Student: The target is a bacterial glucose 1-dehydrogenase: MKQLENKVAIITGAGSGIGKAAAKLFAQEGARVVISDVNEAHGNSAVEEIKKDGGEAFFIKADSYRPEDNEALVSQTMKQYGVLDIAINNAGIGGALSLTGEYPIDAWQKVIDINLSGVFYGMRYQIPAMLERGGSIVNVSSILGMAGARLSPAYTSAKHGVVGLTRASALEYADKKIRINAIGPGYINTPLVTKSVDEAAIKELVKLHPIGRLGEAEEIAELLLWLASPKASFVTGSYYPIDGGYLAQ

The starting nanobody is: EVQLVESGGGLVQPGGSLRLSCAASGRDSFSILTGWFRQAPGKGRELVASIIINVDRIYYPDSVEGRFTISRDNAKRMVYLQMNSLRAEDTAVYYCAAVVLDRGGDLHMYWGQGTQVTVSS

Computed backbone of the complex, before any changes:
């Protein structure tokens, strides 16, 4: 049974990683997927993969930190498909690594602009498009949306801010049948990392996760699918770790 | 996007010391793991030191434990490998590597070009 039949989804950062895995899974589940990314080659490749598998996808180049790009992304989606049902806000960067008292001001601002303000800009235009039919928004935060990490004050602050933004907006629009949630992934493997890094180095990263391994992008996509689907109808304003137990300890 | 450049390699006598440096440049990056690897002729690439930055977890294999020390200067975006009591079997090309956190927990791997360390009399 296709869980997202005839739904229209925007996924940002969808040219690679978690966003691409979600785009492919949503299309397999019957969604028409708008793939957004700053990288045009990655975005186009993802669309081609989905179409080869019999799905429907459309690429729109957009930079999440630009409010006008977020507005255009929604308006072009509405022009192409007539509705917006689902939005996955996944675009972001890792940012500079520095102690808080030495953190470069411009590097701080860049992380805040992309990882926090960019999510707000996305929702700013997505929510009005969902007022009549309802919808589901999932913001991709991090384990650092709940925990701290040394040398990451900008990234950690932005990811905590996304959780707060999720809670506030969910309360405002629950009565319009718009559900807004966040997820907190742990460290997610890629085939390139697995092939390139000695098992000993991977073992140290794995030790941070009680389950005994890194996550796979496809596993994160399954949680995004459930939260986007009608099966999560009573779920709004929540943060869901998907982290192999990282935050439980 | 992220570039890693090693330096400090060279020729050294058995029992001697060298300090390798790895400079990171390019876009801002959240390196969750930084490590040093080596590759001797005809052998596979071997981890010799790593540090997981946000929890200060450091690892050394038995072959270098007590002789090699990894350290880091975050303000300068530098990672160092202090190699003491060097032996002929430490002869290899040494590579700096980083596992970088991207959006949503996605990891990416970057490698330097390598620096030669030769231990011989």
């Amino acid at each position: 049974m296709k869980q997202l039949e005839n739904k229209v989804a925007i996924i940002t950062g969808a040219g690679s990683g978690i966003g691409k895995a979600a785009a492919k899974l949503f299309a397999q589940e019957g969604a028409r997927v708008v793939i957004s990314d700053v990288n045009e080659a990655h975005g186009n490749s993802a669309v081609e993969e989905i179409k080869k598998d019999g799905g429907e996808a459309f690429f729109i180049k957009a930079d999440s930190y630009r409010p006008e790009d977020n507005e255009a992304l929604v308006s072009q989606t509405m022009k192409q498909y007539g509705v917006l049902d689902i939005a996955i806000n996944n675009a972001g960067i890792g940012g500079a690594l520095s102690l808080t008292g030495e953190y470069p001001i411009d590097a701080w601002q860049k992380v805040i602009d992309i990882n926090l303000s960019g999510v707000f800009y996305g929702m700013r235009y997505q929510i009005p498009a969902m007022l009549e039919r309802g919808g589901s928004i999932v913001n991709v935060s991090s384990i650092l949306g709940m925990a701290g990490a040394r040398l990451s004050p900008a990234y950690t602050s932005a990811k905590h801010g996304v959780v707060g933004l999720t809670r506030a907006s969910a309360l405002e629009y629950a009565d319009k049948k718009i559900r807004i949630n966040a997820i907190g992934p742990g460290y997610i493997n890629t085939p390139l990392v697995t092939k390139s890094v000695d098992e000993a180095a991977i073992k140290e990263l794995v030790k941070l996760h009680p389950i005994g391994r890194l996550g796979e992008a496809e596993e994160i996509a399954e949680l995004l699918l459930w939260l986007a689907s009608p099966k999560a109808s009573f779920v709004t304003g929540s943060y869901y770790p998907i982290d192999g137990g990282y935050l439980a300890q | 996007e992220v570039q890693l450049v090693e330096s400090g390699g060279g020729l050294v006598q058995p029992g001697g010391s060298l300090r390798l440096s790895c400079a990171a440049s390019g876009r801002d990056s959240f390196s969750i793991l930084t490590g040093w690897f080596r590759q001797a002729p005809g052998k596979g690439r071997e981890l010799v030191a790593s540090i997981i930055i946000n929890v200060d977890r450091i690892y050394y294999p038995d072959s270098v434990e007590g002789r090699f020390t990894i350290s880091r200067d975050n303000a300068k975006r530098m990672v160092y490998l202090q190699m003491n009591s060097l032996r002929a079997e430490d002869t290899a090309v040494y590579y700096c590597a980083a596992v970088v956190l991207d959006r949503g927990g996605d990891l990416h791997m970057y490698w330097g070009q390598g620096t030669q360390v030769t231990v011989s009399s």

How does it sit?

Tutor: All structures and outcomes here are computed predictions, untested by experiment. Numbering is sequential along each chain, not by an antibody scheme. The binder's CDR3 reaches the target's glycine-rich loop around Gly13 and the backbone of Ile188. CDR1 lies against target Gly94 to Leu97, while CDR2 and the framework cover the helix bearing Leu205.

Student: The first trial mutates the binder with Asp28Ser + Leu101Trp. Does it gain or lose affinity?

Tutor: Neither; predicted affinity is about conserved, so the start remains the incumbent. In CDR1, serine trades target Gly95 and Ala96 for Ile93. In CDR3, tryptophan keeps target Tyr187 and exchanges Tyr155 for Ile143 and Leu144. Binder Arg103 gains hydrogen bonds while CDR2 loses packing, so the changes may cancel.

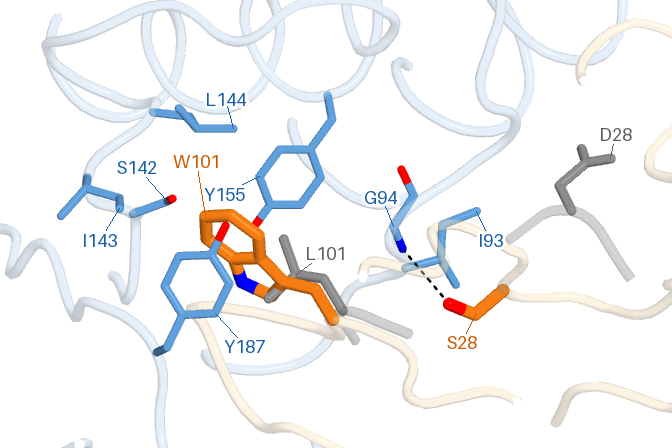
Leu101Trp + Asp28Ser near target Ile93, Leu144 and Tyr187, with old side chains gray, new ones orange and target residues blue. Throughout, dashed lines are the polar contacts of just the one model drawn; only those that persist from model to model count as bonds in the text.

Student: Does Asp28Ser + Gly105Pro favour binding?

Tutor: It is predicted to disfavour binding, and the pose becomes uncertain. CDR3's Gly105 hydrogen-bonds backbone to backbone with target Ile188. Proline is rigid and lacks an amide hydrogen, making it the likelier culprit, though it isn't tested alone.

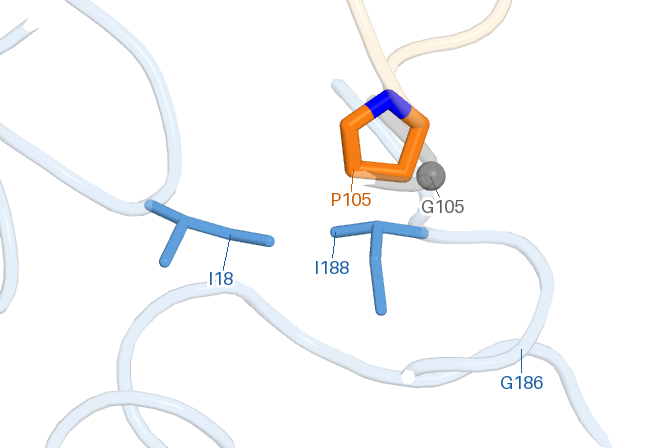
Gly105Pro near target Ile18, Gly186 and Ile188.

Student: Does Leu33Phe + Leu107His compromise binding?

Tutor: Yes, severely in the prediction, leaving no reliable pose. CDR1's Leu33 rests on target Leu205. CDR3's Leu107 packs against target Tyr187 and Ile188, with backbone hydrogen bonds to Ile188 and Thr190. Either new ring might fit poorly.

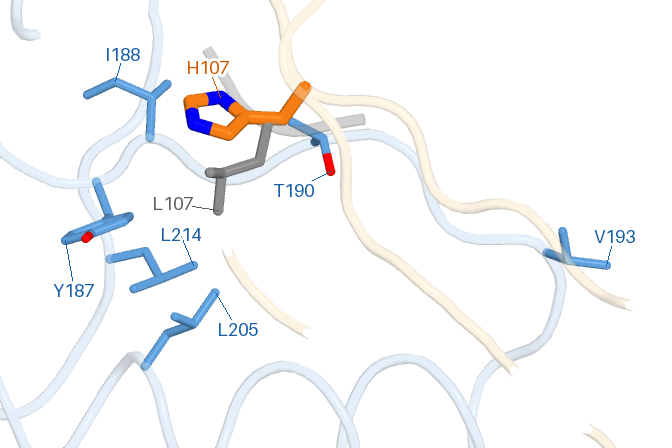
Leu107His near target Tyr187, Ile188 and Thr190.

Student: How does affinity respond to Leu33Glu alone?

Tutor: Predicted affinity falls sharply, and the placement is doubtful. A charge facing the target's hydrophobic Leu205, near its acidic Glu204, is probably costly.

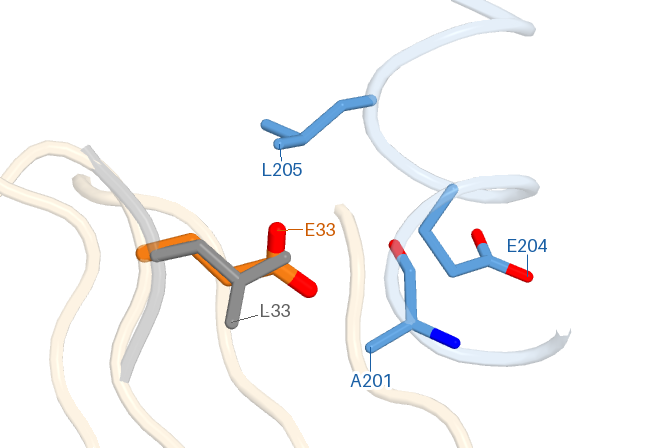
Leu33Glu laid onto the earlier pose, near target Glu204 and Leu205.

Student: Is Asp28Val favourable or unfavourable?

Tutor: Unfavourable in the model, with no trustworthy pose. Aspartate lies against target Gly95 and Ala96. Perhaps this spot suits a polar side chain better than a branched hydrophobic one.

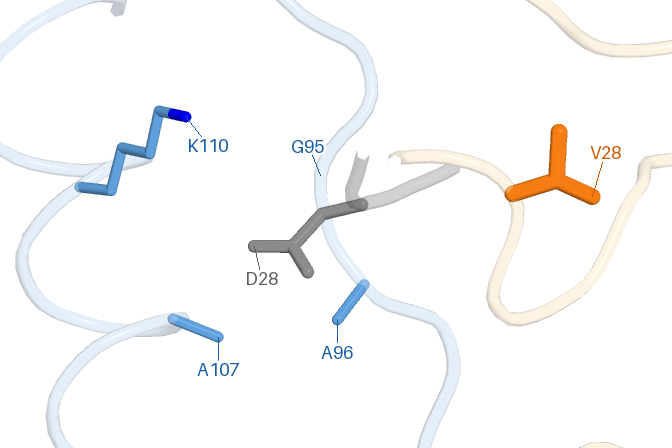
Asp28Val laid onto the earlier pose, near target Gly95, Ala96 and Lys110.

Student: Does Asn54Leu + Leu101Tyr set binding back?

Tutor: Yes, predicted binding weakens and the pose is unsettled. CDR2's Asn54 touches target Ala149 and hydrogen-bonds to Tyr187, while binder Leu101 packs on target Tyr155 and Tyr187. Leucine cannot make that side-chain bond and tyrosine adds bulk, but their effects can't be separated.

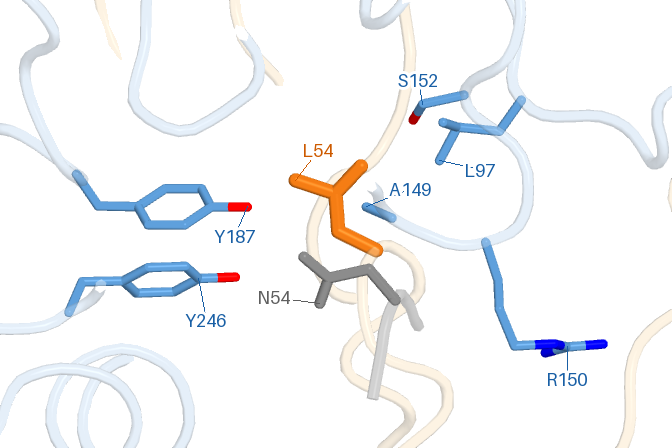
Asn54Leu near target Ala149, Arg150 and Tyr187.

Student: Is affinity gained or lost with Asp28Val + Leu107Arg?

Tutor: Much is predicted to be lost, along with any dependable pose. This is worse than Asp28Val alone, suggesting that a long, charged arginine suits leucine's hydrophobic site by target Tyr187 poorly.

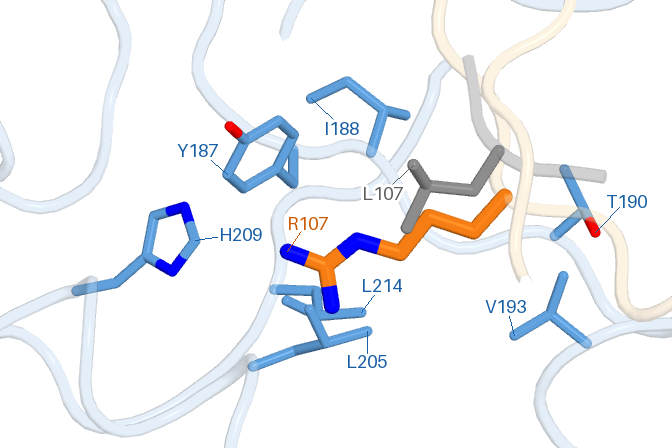
Leu107Arg laid onto the earlier pose, near target Tyr187, Ile188 and Leu214.

Student: Does Asp56Asn + Val99Ser help or hinder binding?

Tutor: It greatly hinders modelled binding, and no clear pose emerges. CDR2's Asp56 only grazes target Arg150, and CDR3's Val99 only brushes target Val197 and Leu205. Such light contacts don't explain so large a loss.

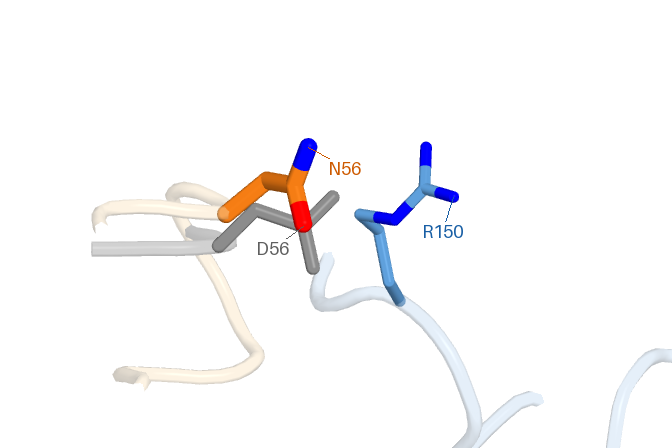
Asp56Asn near target Arg150.

Student: Does Leu33Phe + Arg103Tyr impair binding?

Tutor: Yes, the prediction is worse and the pose uncertain. Arg103 packs along target Asn90 to Gly92, hydrogen-bonds to Gly13 and Ser16, and forms a salt bridge with Asp37. Tyrosine cannot supply that charge, though phenylalanine beside target Leu205 may contribute to the loss.

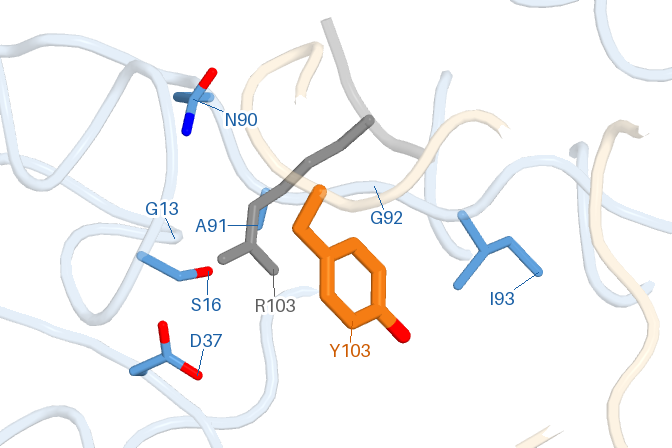
Arg103Tyr laid onto the earlier pose, near target Gly13, Ser16 and Asp37.

Student: What happens to affinity with Ser50Pro + Arg103Ile?

Tutor: A steep drop is predicted, without a credible pose. Isoleucine offers none of arginine's polar side-chain bonds. CDR2's Ser50 hardly meets target Glu204, but proline could distort its strand, so either mutation may matter.

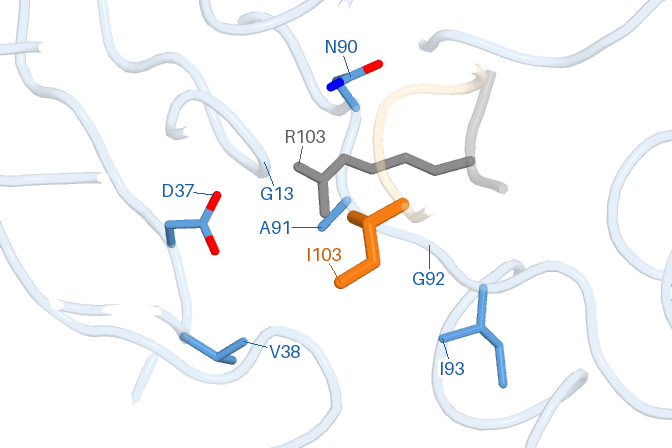
Arg103Ile laid onto the earlier pose, near target Gly13, Asp37 and Asn90.

Student: Does Ser31Val + Val55Gln favour or disfavour binding?

Tutor: It favours predicted binding and becomes the incumbent. CDR1's position 31 still just skims target Leu97, CDR2's position 55 still rests on target Leu208, and binder Met109 loses target Val193. The contacts don't account for the gain.

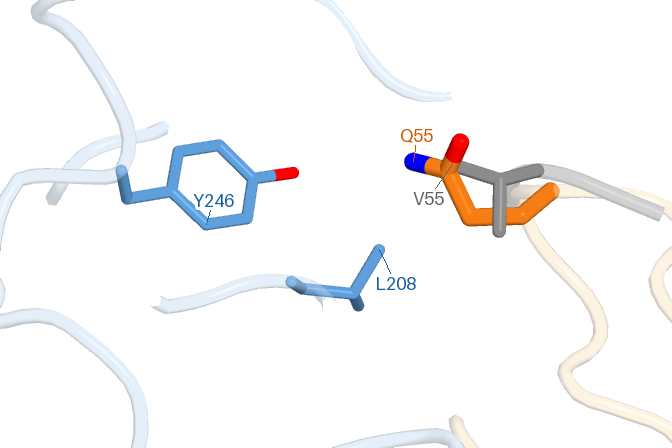
Val55Gln near target Leu208 and Tyr246.

Student: Does adding Ile32Val compromise binding?

Tutor: No, it's a predicted improvement and is carried forward. In CDR1, valine keeps isoleucine's packing on target Tyr187 and Leu205 with one carbon fewer, perhaps fitting more easily. The gain comes despite binder Arg72 approaching the like-charged target Arg150.

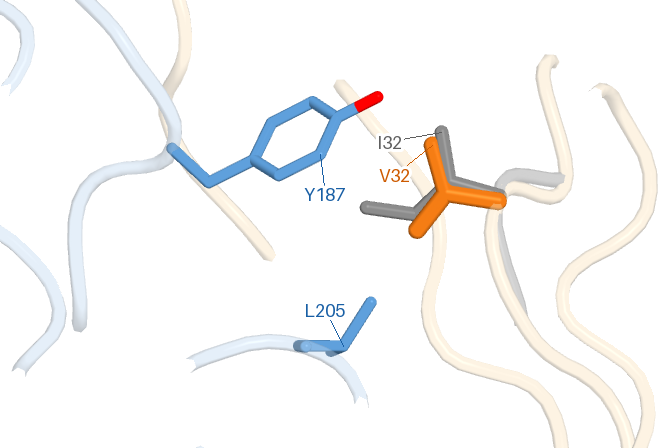
Ile32Val near target Tyr187 and Leu205.

Student: Does Tyr59Trp + Leu107Asn raise or lower affinity?

Tutor: It lowers predicted affinity greatly, leaving the pose in doubt. CDR2's Tyr59 lies on target Glu204, and Leu107 on target Tyr187. Tryptophan may crowd the helix, but histidine, arginine and now asparagine at 107 all accompany large losses, suggesting a need for hydrophobic packing.

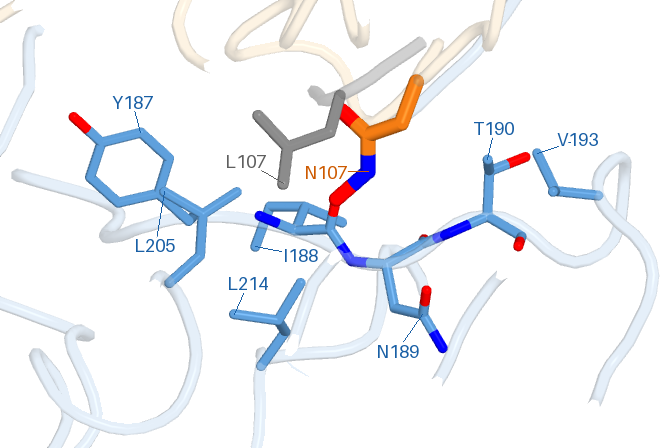
Leu107Asn near target Tyr187, Ile188 and Thr190.

Student: Which way does Ile52Val + Asn54Ala move binding?

Tutor: The prediction favours it, making it the new incumbent. In CDR2, position 52 keeps target Glu204 and swaps Leu208 for Leu205. Asn54 has already lost its bond to target Tyr187; alanine keeps Ala149 and gains a backbone hydrogen bond to Arg150. Smaller side chains may seat the loop better, although binder Leu33 and Ile53 lose contacts. Neither mutation earns the credit alone.

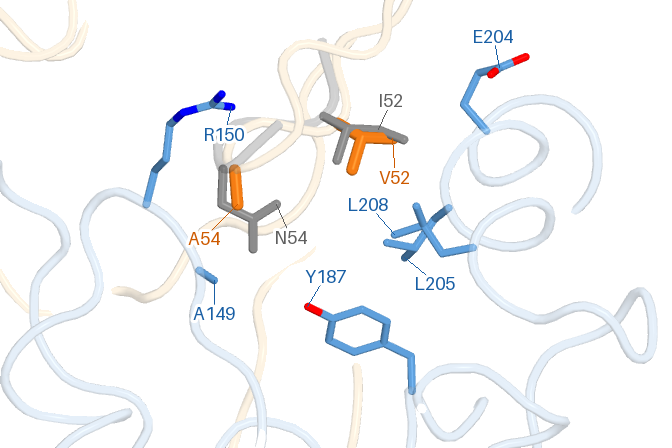
Ile52Val + Asn54Ala near target Ala149, Arg150, Glu204 and Leu205.

Student: Does Arg27Leu + Leu101Asn cost any binding?

Tutor: Yes, a great deal in the prediction. In the incumbent, CDR1's Arg27 packs on target Pro104 and Ala107 and forms a salt bridge with target Asp106; leucine merely grazes Ala96. Asparagine at 101 keeps target Tyr187 but loses Tyr155. New contacts elsewhere apparently don't compensate, and either mutation could be responsible.

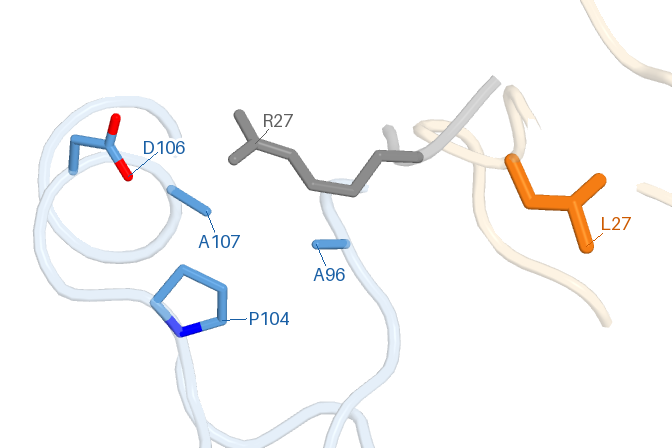
Arg27Leu near target Ala96, Pro104, Asp106 and Ala107.

Student: Does Asp28Glu gain or lose affinity?

Tutor: Neither; computed affinity is about the same, and the incumbent stays. Asp28 now has a salt bridge with target Lys110, which glutamate gives up to rest on Ala96. Binder Arg27 loses its bridge too, while Leu33 regains target Leu205. Neither bridge appears essential.

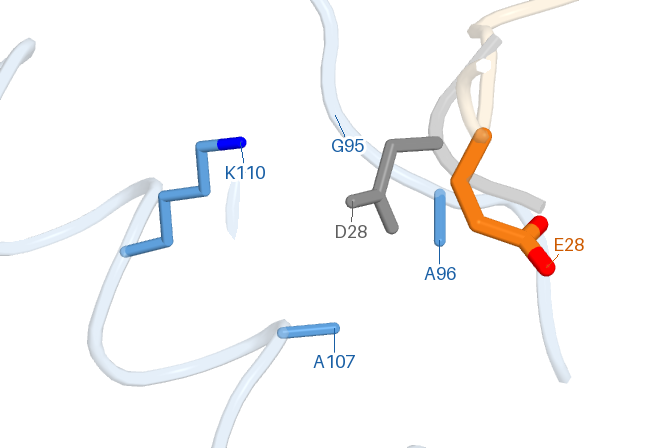
Asp28Glu near target Ala96 and Lys110.

Student: Which design is best overall?

Tutor: The one carrying Ser31Val + Ile32Val + Ile52Val + Asn54Ala + Val55Gln, with a confidently modelled interface and far better predicted binding than the start: EVQLVESGGGLVQPGGSLRLSCAASGRDSFVVLTGWFRQAPGKGRELVASIVIAQDRIYYPDSVEGRFTISRDNAKRMVYLQMNSLRAEDTAVYYCAAVVLDRGGDLHMYWGQGTQVTVSS

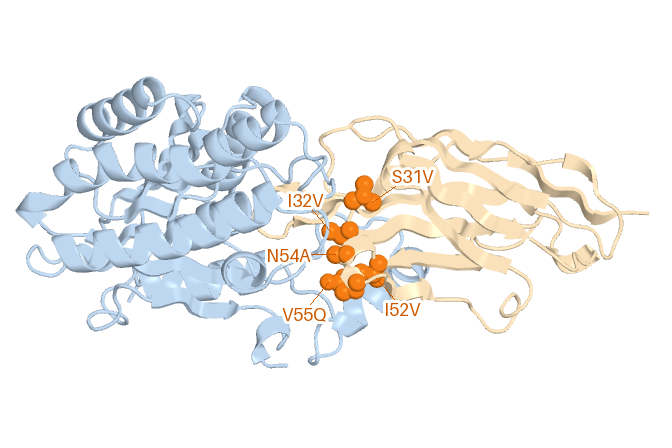
The whole final complex, target pale blue and binder pale orange, with side chains that differ from the start as orange spheres.

Student: So what does this target want from a binder?

Tutor: The predictions favour keeping CDR3 intact: arginine at 103 for target Asp37, glycine at 105 and leucine at 107 along target Ile188, and a sizeable hydrophobic residue at 101 against target Tyr187. Much of that evidence comes from paired mutations. Binder Phe30 also packs broadly, including on target Leu97 and Tyr155, but is never varied.

They favour compact side chains too: valine at 32 and, as a pair, valine at 52 with alanine at 54. Valine at 31 with glutamine at 55 helps for unclear reasons. Position 28 appears to prefer polar residues, and arginine is the safer choice at 27. Avoid glutamate at 33 and valine at 28, and be wary of polar replacements at 107, uncharged ones at 103, and proline at 50 or 105.